The target is a helix-turn-helix domain from Burkholderiaceae: MTPFAVQLRAIRTTFGLAQGEFARRIGFRQNYISAIECGAKLPKDSTLVDRTIAALELDTASAQALSEALQLSRPLDFPQQGTPAFAYALCARFFRMTPKFTQGDVKALQEFLNVIDRAQRSTDLPETQSAQKAA

The starting binder is an antibody Fv: VH: QVQLQESGPGLVKPSETLSLTCTVSGFSVGSYLWHWVRQAPGKGLEWLGVITPAGITYYNTPFTSRLTISVDTSKNQFSLKLSSVTAADTAVYYCARLLASGQQHWGQGTLVTVSS VL: EIVLTQSPDFQSVTPKEKVTITCRASQSVKKNLHWYQQKPDQSPKLLIKHISKLQSGIPSRFSGSGSGTDFTLTINSLEAEDAATYYCQQTNSLPYTFGQGTKLEIK

A model of the two together, with the target as the first chain:
Amino acid sequence: MTPFAVQLRAIRTTFGLAQGEFARRIGFRQNYISAIECGAKLPKDSTLVDRTIAALELDTASAQALSEALQLSRPLDFPQQGTPAFAYALCARFFRMTPKFTQGDVKALQEFLNVIDRAQRSTDLPETQSAQKAA
Amino acid sequence: QVQLQESGPGLVKPSETLSLTCTVSGFSVGSYLWHWVRQAPGKGLEWLGVITPAGITYYNTPFTSRLTISVDTSKNQFSLKLSSVTAADTAVYYCARLLASGQQHWGQGTLVTVSS
Amino acid sequence: EIVLTQSPDFQSVTPKEKVTITCRASQSVKKNLHWYQQKPDQSPKLLIKHISKLQSGIPSRFSGSGSGTDFTLTINSLEAEDAATYYCQQTNSLPYTFGQGTKLEIK
């Protein structure tokens, strides 16, 4: 289940709407809403989000959460263009591990990433960008 | 019927972490937005933050560095942790489900006293 | 963040009189302004949402009005049970905020 699937279903059920009724109110087919809510499809633009916000007159927390959930659910180009060659094996290992992550695993990884981020900021100088560009 | 019940220590020492749990019955904690609100003795209501079904959190500005709201779907609970507390954090803490439809469910509130 | 300023902070009122409580927002909250009642040792209770929509089970003597930045809660023919503290709340922008409260006592 993607973050968007979870968030959209929560909003719809909060308003007591069946999938068909919800779909009609925002101008989509029921089978499309069903596919989104089971994680099989993801909207390519913000149209569904914008119509949901307007039709249900969502409060700010719900509207922002729905938009952010959509962005979090989008596939990434991974590893990102410009990733060093020596990091590729790590990226591949990480990718294969993500389906098995627990909440504890995610928390531990976030802590390690924070440590690395602080270390990178102390060594992230303009010449680092120039060196990558020259290569 | 939806019921919310706060639980946790009623007394916390200064500089420690205040930790509260809200136990939800009647609905899955993973399906709704869950809020924390507090009220210092004799003072007004203060919105602390919210967690969404997707795990996205929004915190009131003074609390962004000290507050963590989380969900435990296996226990049907959501929780609040507030680090580095002072006497100013003494308050009644409410957990709540505040639906945009106007339907609301509040816990009965629990007093947490920060005392040296 | 949006600051809500209520007026008055405190009011002592004779039963059956009309009471008006105001809430001023530091910037527009559009229609996202709500009113709560809180009695001693109780959780807050939503009275009115979106400026003027009276909630189920709330007596018709309560009404709300206003727009943008200036809002009013009115209690026609005050009853003894209306002694409470009243709060406005905005949900237009995160973080959500409450007014400082208006304590209402019955003479």

The site spans two helical stretches of the target, one carrying Pro3, Gln7, Ala10 and Thr14, the other running from Thr60 to Leu72. The binder's heavy chain (HC) touches both, while CDR-L3 of its light chain (LC) meets target Thr60 and Ala61. Numbering is sequential along each chain. All structures and effects on binding here are computed estimates, not measurements.

## Round 1: LC K31Y

LC Lys31, in CDR-L1, has no stable contact with the target. Does K31Y strengthen binding?

No, predicted binding gets weaker, and the starting design remains the current lead. The variant cannot be placed reliably on the target, so contacts offer no explanation.

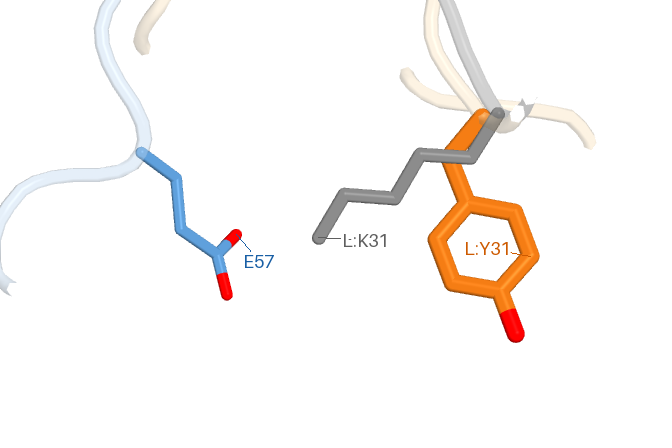
LC K31Y laid onto the earlier pose near target Glu57, with the old side chain gray, the new one orange and the target blue. In every panel, a dashed line is a polar contact in that particular model; the discussion ignores those that don't recur across predictions.

## Round 2: HC A54V and I56L

In CDR-H2, HC Ala54 rests on target Pro3 and Gln7, and HC Ile56 on target Ala65, Glu68, Ala69 and Leu72. If the A54V and I56L variant were made, would it lose grip?

No, its grip is expected to tighten, and both changes carry forward. HC Val54 touches target Pro3 and Val6, and HC Leu56 meets target Glu68 and Ala134. LC Tyr96 gains a hydrogen bond to target Asp59, though HC Thr52 loses its bond to target Gln7 and HC Tyr58 its bond to the target Ala65 backbone. Valine may cover its nonpolar patch better than alanine, but neither change can be credited alone.

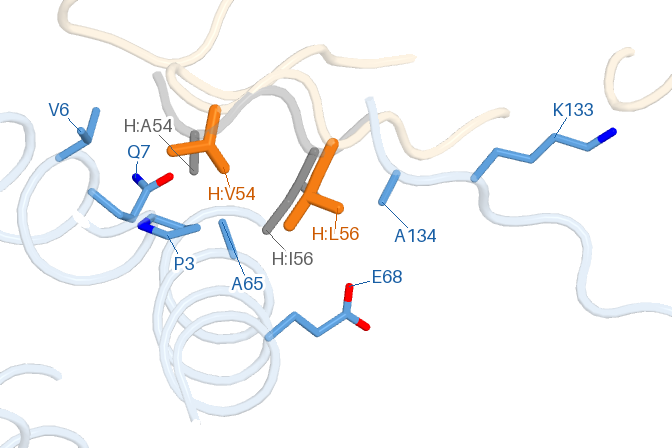
HC A54V and I56L with target Pro3, Val6, Gln7, Ala65, Glu68 and Ala134.

## Round 3: HC Y32A

HC Tyr32, in CDR-H1, lies against target Thr14. Would swapping the current lead for the Y32A variant improve our hit?

Yes, it is a predicted improvement and becomes the current lead. HC Ala32 only grazes target Ala10, so new contacts do not explain the gain. Perhaps the bulky ring hinders a close approach to this helix.

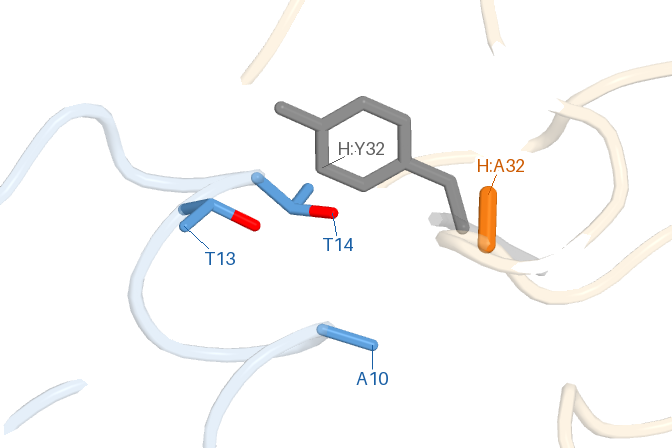
HC Y32A with target Ala10, Thr13 and Thr14.

## Round 4: HC S101N

HC Ser101, in CDR-H3, touches target Phe15. Is S101N something I'd regret ordering, binding-wise?

Not really; modelled binding is about the same, and the current lead keeps serine. Asparagine also touches target Phe15, which suggests that either polar side chain can serve.

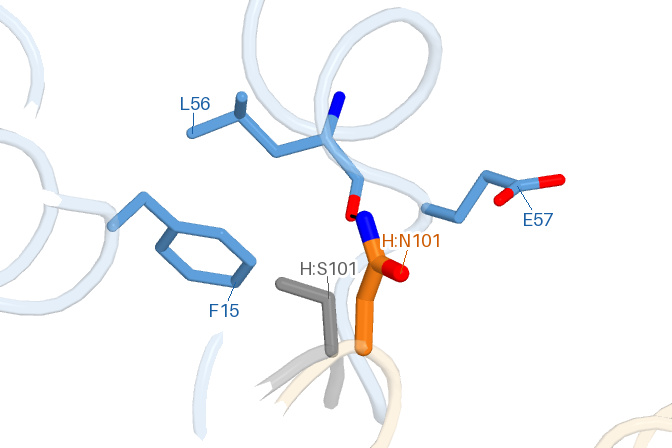
HC S101N with target Phe15, Leu56 and Glu57.

## Round 5: LC N32Y

LC Asn32, in CDR-L1, makes no consistent contact with the target. Is N32Y harmful or helpful to the complex?

Helpful, by prediction, and the change joins the current lead. LC Tyr32 lies along the target loop of Glu57, Leu58 and Asp59 and hydrogen-bonds to the Leu58 backbone. Elsewhere, LC Lys31 reaches target Glu57, HC Leu99 meets target Phe15, and HC Ser101 bonds to the target Thr14 backbone. Tyrosine probably spans a gap that asparagine cannot, giving the loop a broad ring to rest on.

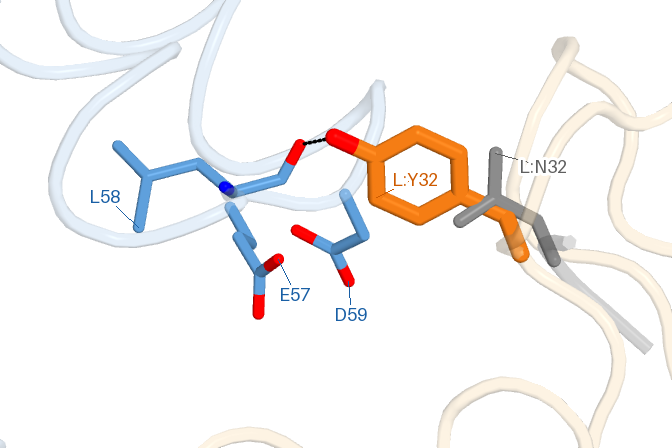
LC N32Y with target Glu57, Leu58 and Asp59.

## Round 6: HC P53M

HC Pro53, in CDR-H2, sits against target Gln7. Does P53M strengthen binding?

No, predicted binding gets much weaker, so proline stays. Methionine touches target Gln7 and Ala10, but HC Val54 loses target Val6, and HC Ala100 replaces HC Leu99 against target Phe15. Proline's compact, rigid ring may hold CDR-H2 in a shape that a long, flexible side chain disturbs.

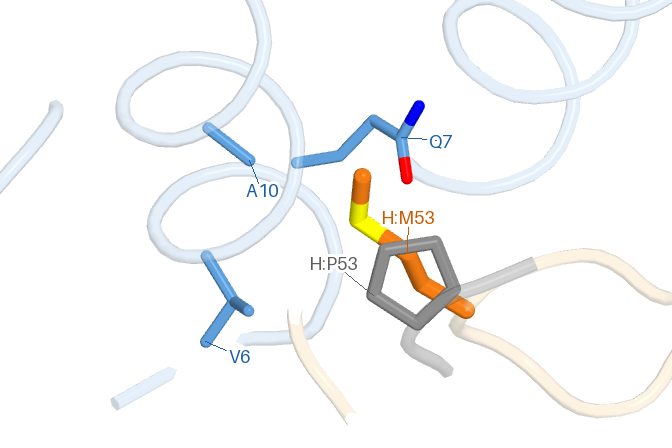
HC P53M with target Val6, Gln7 and Ala10.

## Round 7: HC V54A and A100R

HC Val54 covers target Pro3 and Val6, while HC Ala100, in CDR-H3, just brushes target Thr14. If the V54A and A100R variant were made, would it lose grip?

Yes, its computed grip loosens greatly, and neither change is kept. The pose is too uncertain to assign contacts. Arginine may crowd the interface, or alanine may give up useful nonpolar contact, but the two effects cannot be separated.

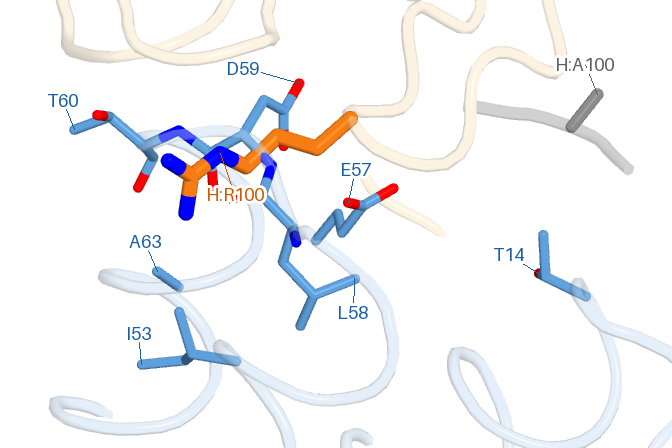
HC A100R laid onto the earlier pose, with target Thr14, Ile53, Glu57 to Thr60, and Ala63.

## Round 8: LC Y32K and L94W

LC Tyr32 lines target residues Glu57 to Asp59, and LC Leu94, in CDR-L3, touches target Thr60 and Ala61. Would swapping the current lead for the Y32K and L94W variant improve our hit?

No, it is a large predicted setback, and the current lead stands. Lysine keeps the bond to the target Leu58 backbone but loses the ring's packing. Tryptophan keeps leucine's partners and adds a hydrogen bond to target Gln64. The binder shifts, however, losing HC contacts with target Thr14, Phe15 and Leu72. Either change, or both, could be responsible.

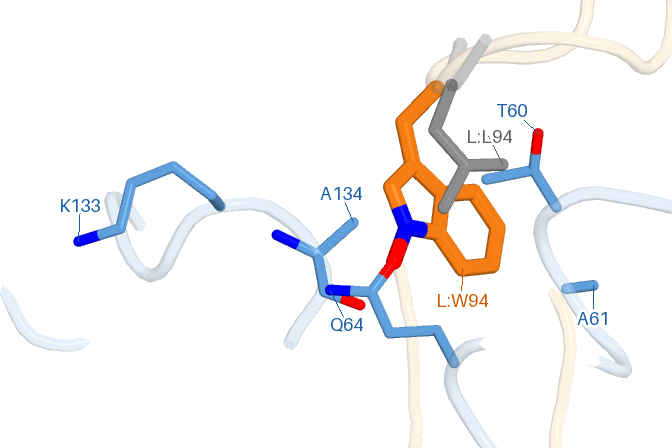
LC L94W with target Thr60, Ala61, Gln64, Lys133 and Ala134.

## Round 9: HC L33E

HC Leu33, in CDR-H1, rests on target Ala61. Is L33E something I'd regret ordering?

Probably; predicted binding gets far worse, and leucine stays. Glutamate hydrogen-bonds to target Gln7 and Ser62 but leaves Ala61, while LC Tyr96 loses target Asp59 and HC Leu99 loses target Phe15. Burying a charge likely costs more than the new bonds repay.

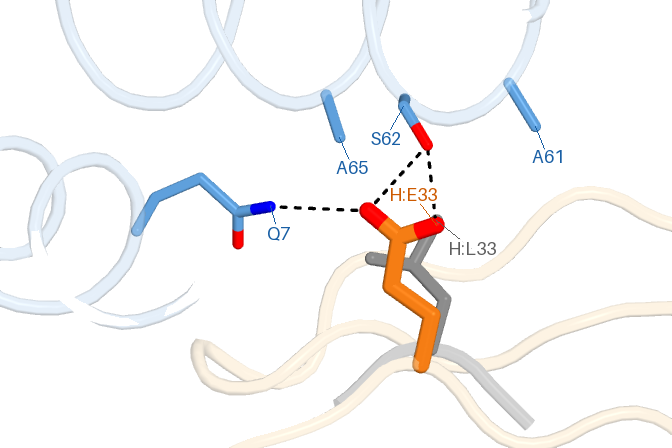
HC L33E with target Gln7, Ala61, Ser62 and Ala65.

## Round 10: LC L94W

LC Leu94 sits against target Thr60 and Ala61. Is L94W on its own harmful or helpful to the complex?

It is predicted to be very harmful and is not kept. Tryptophan touches only target Ala61, and HC Leu33, Thr52 and Leu99 lose target Ala61, Ala65 and Thr14, respectively. The large ring seems to wedge the surfaces apart. It could be enough to explain round 8, leaving the effect of LC Y32K unknown.

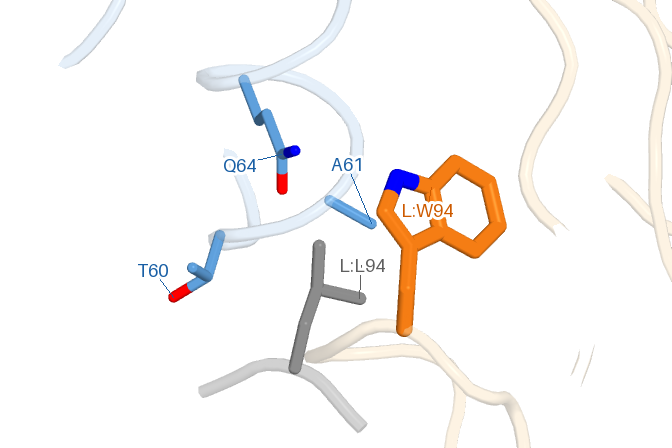
LC L94W with target Thr60, Ala61 and Gln64.

## Round 11: HC P53L

HC Pro53 contacts target Gln7. Does P53L strengthen binding?

No, computed binding falls sharply, and the current lead keeps proline. Leucine touches target Val6 as well as Gln7, so contacts alone do not account for the drop. As with methionine, extra bulk or the loss of proline's backbone constraint is a plausible cause.

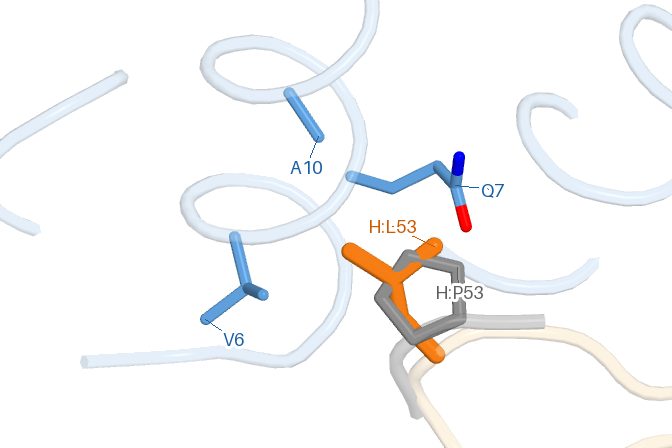
HC P53L with target Val6, Gln7 and Ala10.

## Round 12: LC N92P

LC Asn92, in CDR-L3, hydrogen-bonds through its backbone to target Thr60. If the N92P variant were made, would it lose grip?

Yes, its grip is expected to loosen a great deal, so asparagine stays. The backbone bond survives, but LC Tyr32 lets go of target Leu58, and HC Ser101 loses its bond to target Thr14. Proline may reshape CDR-L3 enough to disturb how the other loops sit.

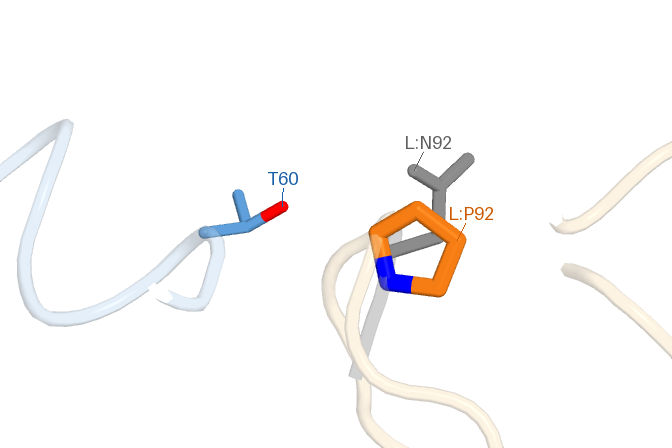
LC N92P with target Thr60.

## Round 13: HC V50M and LC L94T

HC Val50, in CDR-H2, scarcely reaches target Ala61, while LC Leu94 covers target Thr60 and Ala61. Would trading the current lead for the V50M and L94T variant improve our hit?

No, the prediction is a setback, and both changes are dropped. Both new residues touch target Ala61, but LC Thr94 misses target Thr60. HC Leu33, Thr52 and Pro53 also lose their packing. Methionine may displace HC Leu33, or threonine may be too short; this pairing cannot tell which.

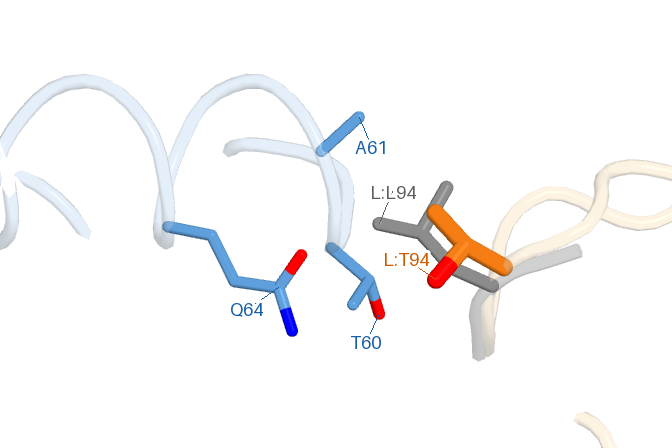
LC L94T with target Thr60, Ala61 and Gln64.

## Round 14: HC S101H

HC Ser101 bonds to the target Thr14 backbone and touches target Phe15. Would I regret ordering S101H?

Not really; predicted binding is essentially unchanged, and serine stays. HC His101 still touches target Phe15, bonds to its backbone, and makes a backbone-to-backbone bond with target Thr14. As with asparagine, the position appears tolerant of another polar side chain.

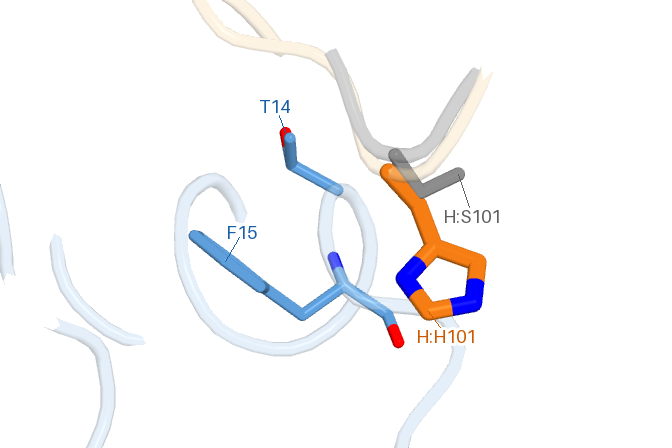
HC S101H with target Thr14 and Phe15.

## What this target wants

The best design of the series carries HC Y32A, A54V and I56L with LC N32Y, and is predicted to bind far better than the start, with a confidently modelled interface.

Its sequence is: VH: QVQLQESGPGLVKPSETLSLTCTVSGFSVGSALWHWVRQAPGKGLEWLGVITPVGLTYYNTPFTSRLTISVDTSKNQFSLKLSSVTAADTAVYYCARLLASGQQHWGQGTLVTVSS VL: EIVLTQSPDFQSVTPKEKVTITCRASQSVKKYLHWYQQKPDQSPKLLIKHISKLQSGIPSRFSGSGSGTDFTLTINSLEAEDAATYYCQQTNSLPYTFGQGTKLEIK

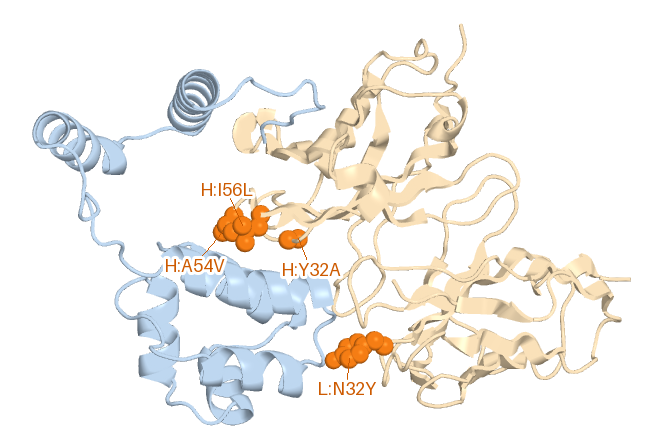
The whole final complex, with the target pale blue, the binder pale orange and side chains that differ from the start as orange spheres.

Around target Thr60 and Ala61, the predictions favor medium-sized nonpolar side chains, HC Leu33 and LC Leu94. These are supported by LC Tyr96 and by backbone hydrogen bonds from LC Thr91 and Asn92. On the adjoining target loop they favor the aromatic LC Tyr32, with LC Lys31 beside it forming a salt bridge to target Glu57.

Along the helices, they favor a small HC Ala32, a rigid HC Pro53, and the aliphatic HC Val54 and Leu56 taken as a pair. HC Tyr58 hydrogen-bonds to target Ala65 and Glu68, and HC Leu99 covers target Thr14 and Phe15, though neither is varied here. HC position 101 accepts serine, asparagine or histidine about equally.

The predictions disfavor glutamate at HC 33, methionine or leucine at HC 53, tyrosine at LC 31, proline at LC 92 and tryptophan at LC 94. They also disfavor HC V54A paired with A100R, and HC V50M paired with LC L94T. Several weaker variants gain a local contact while losing others, so each change is best judged across the whole interface.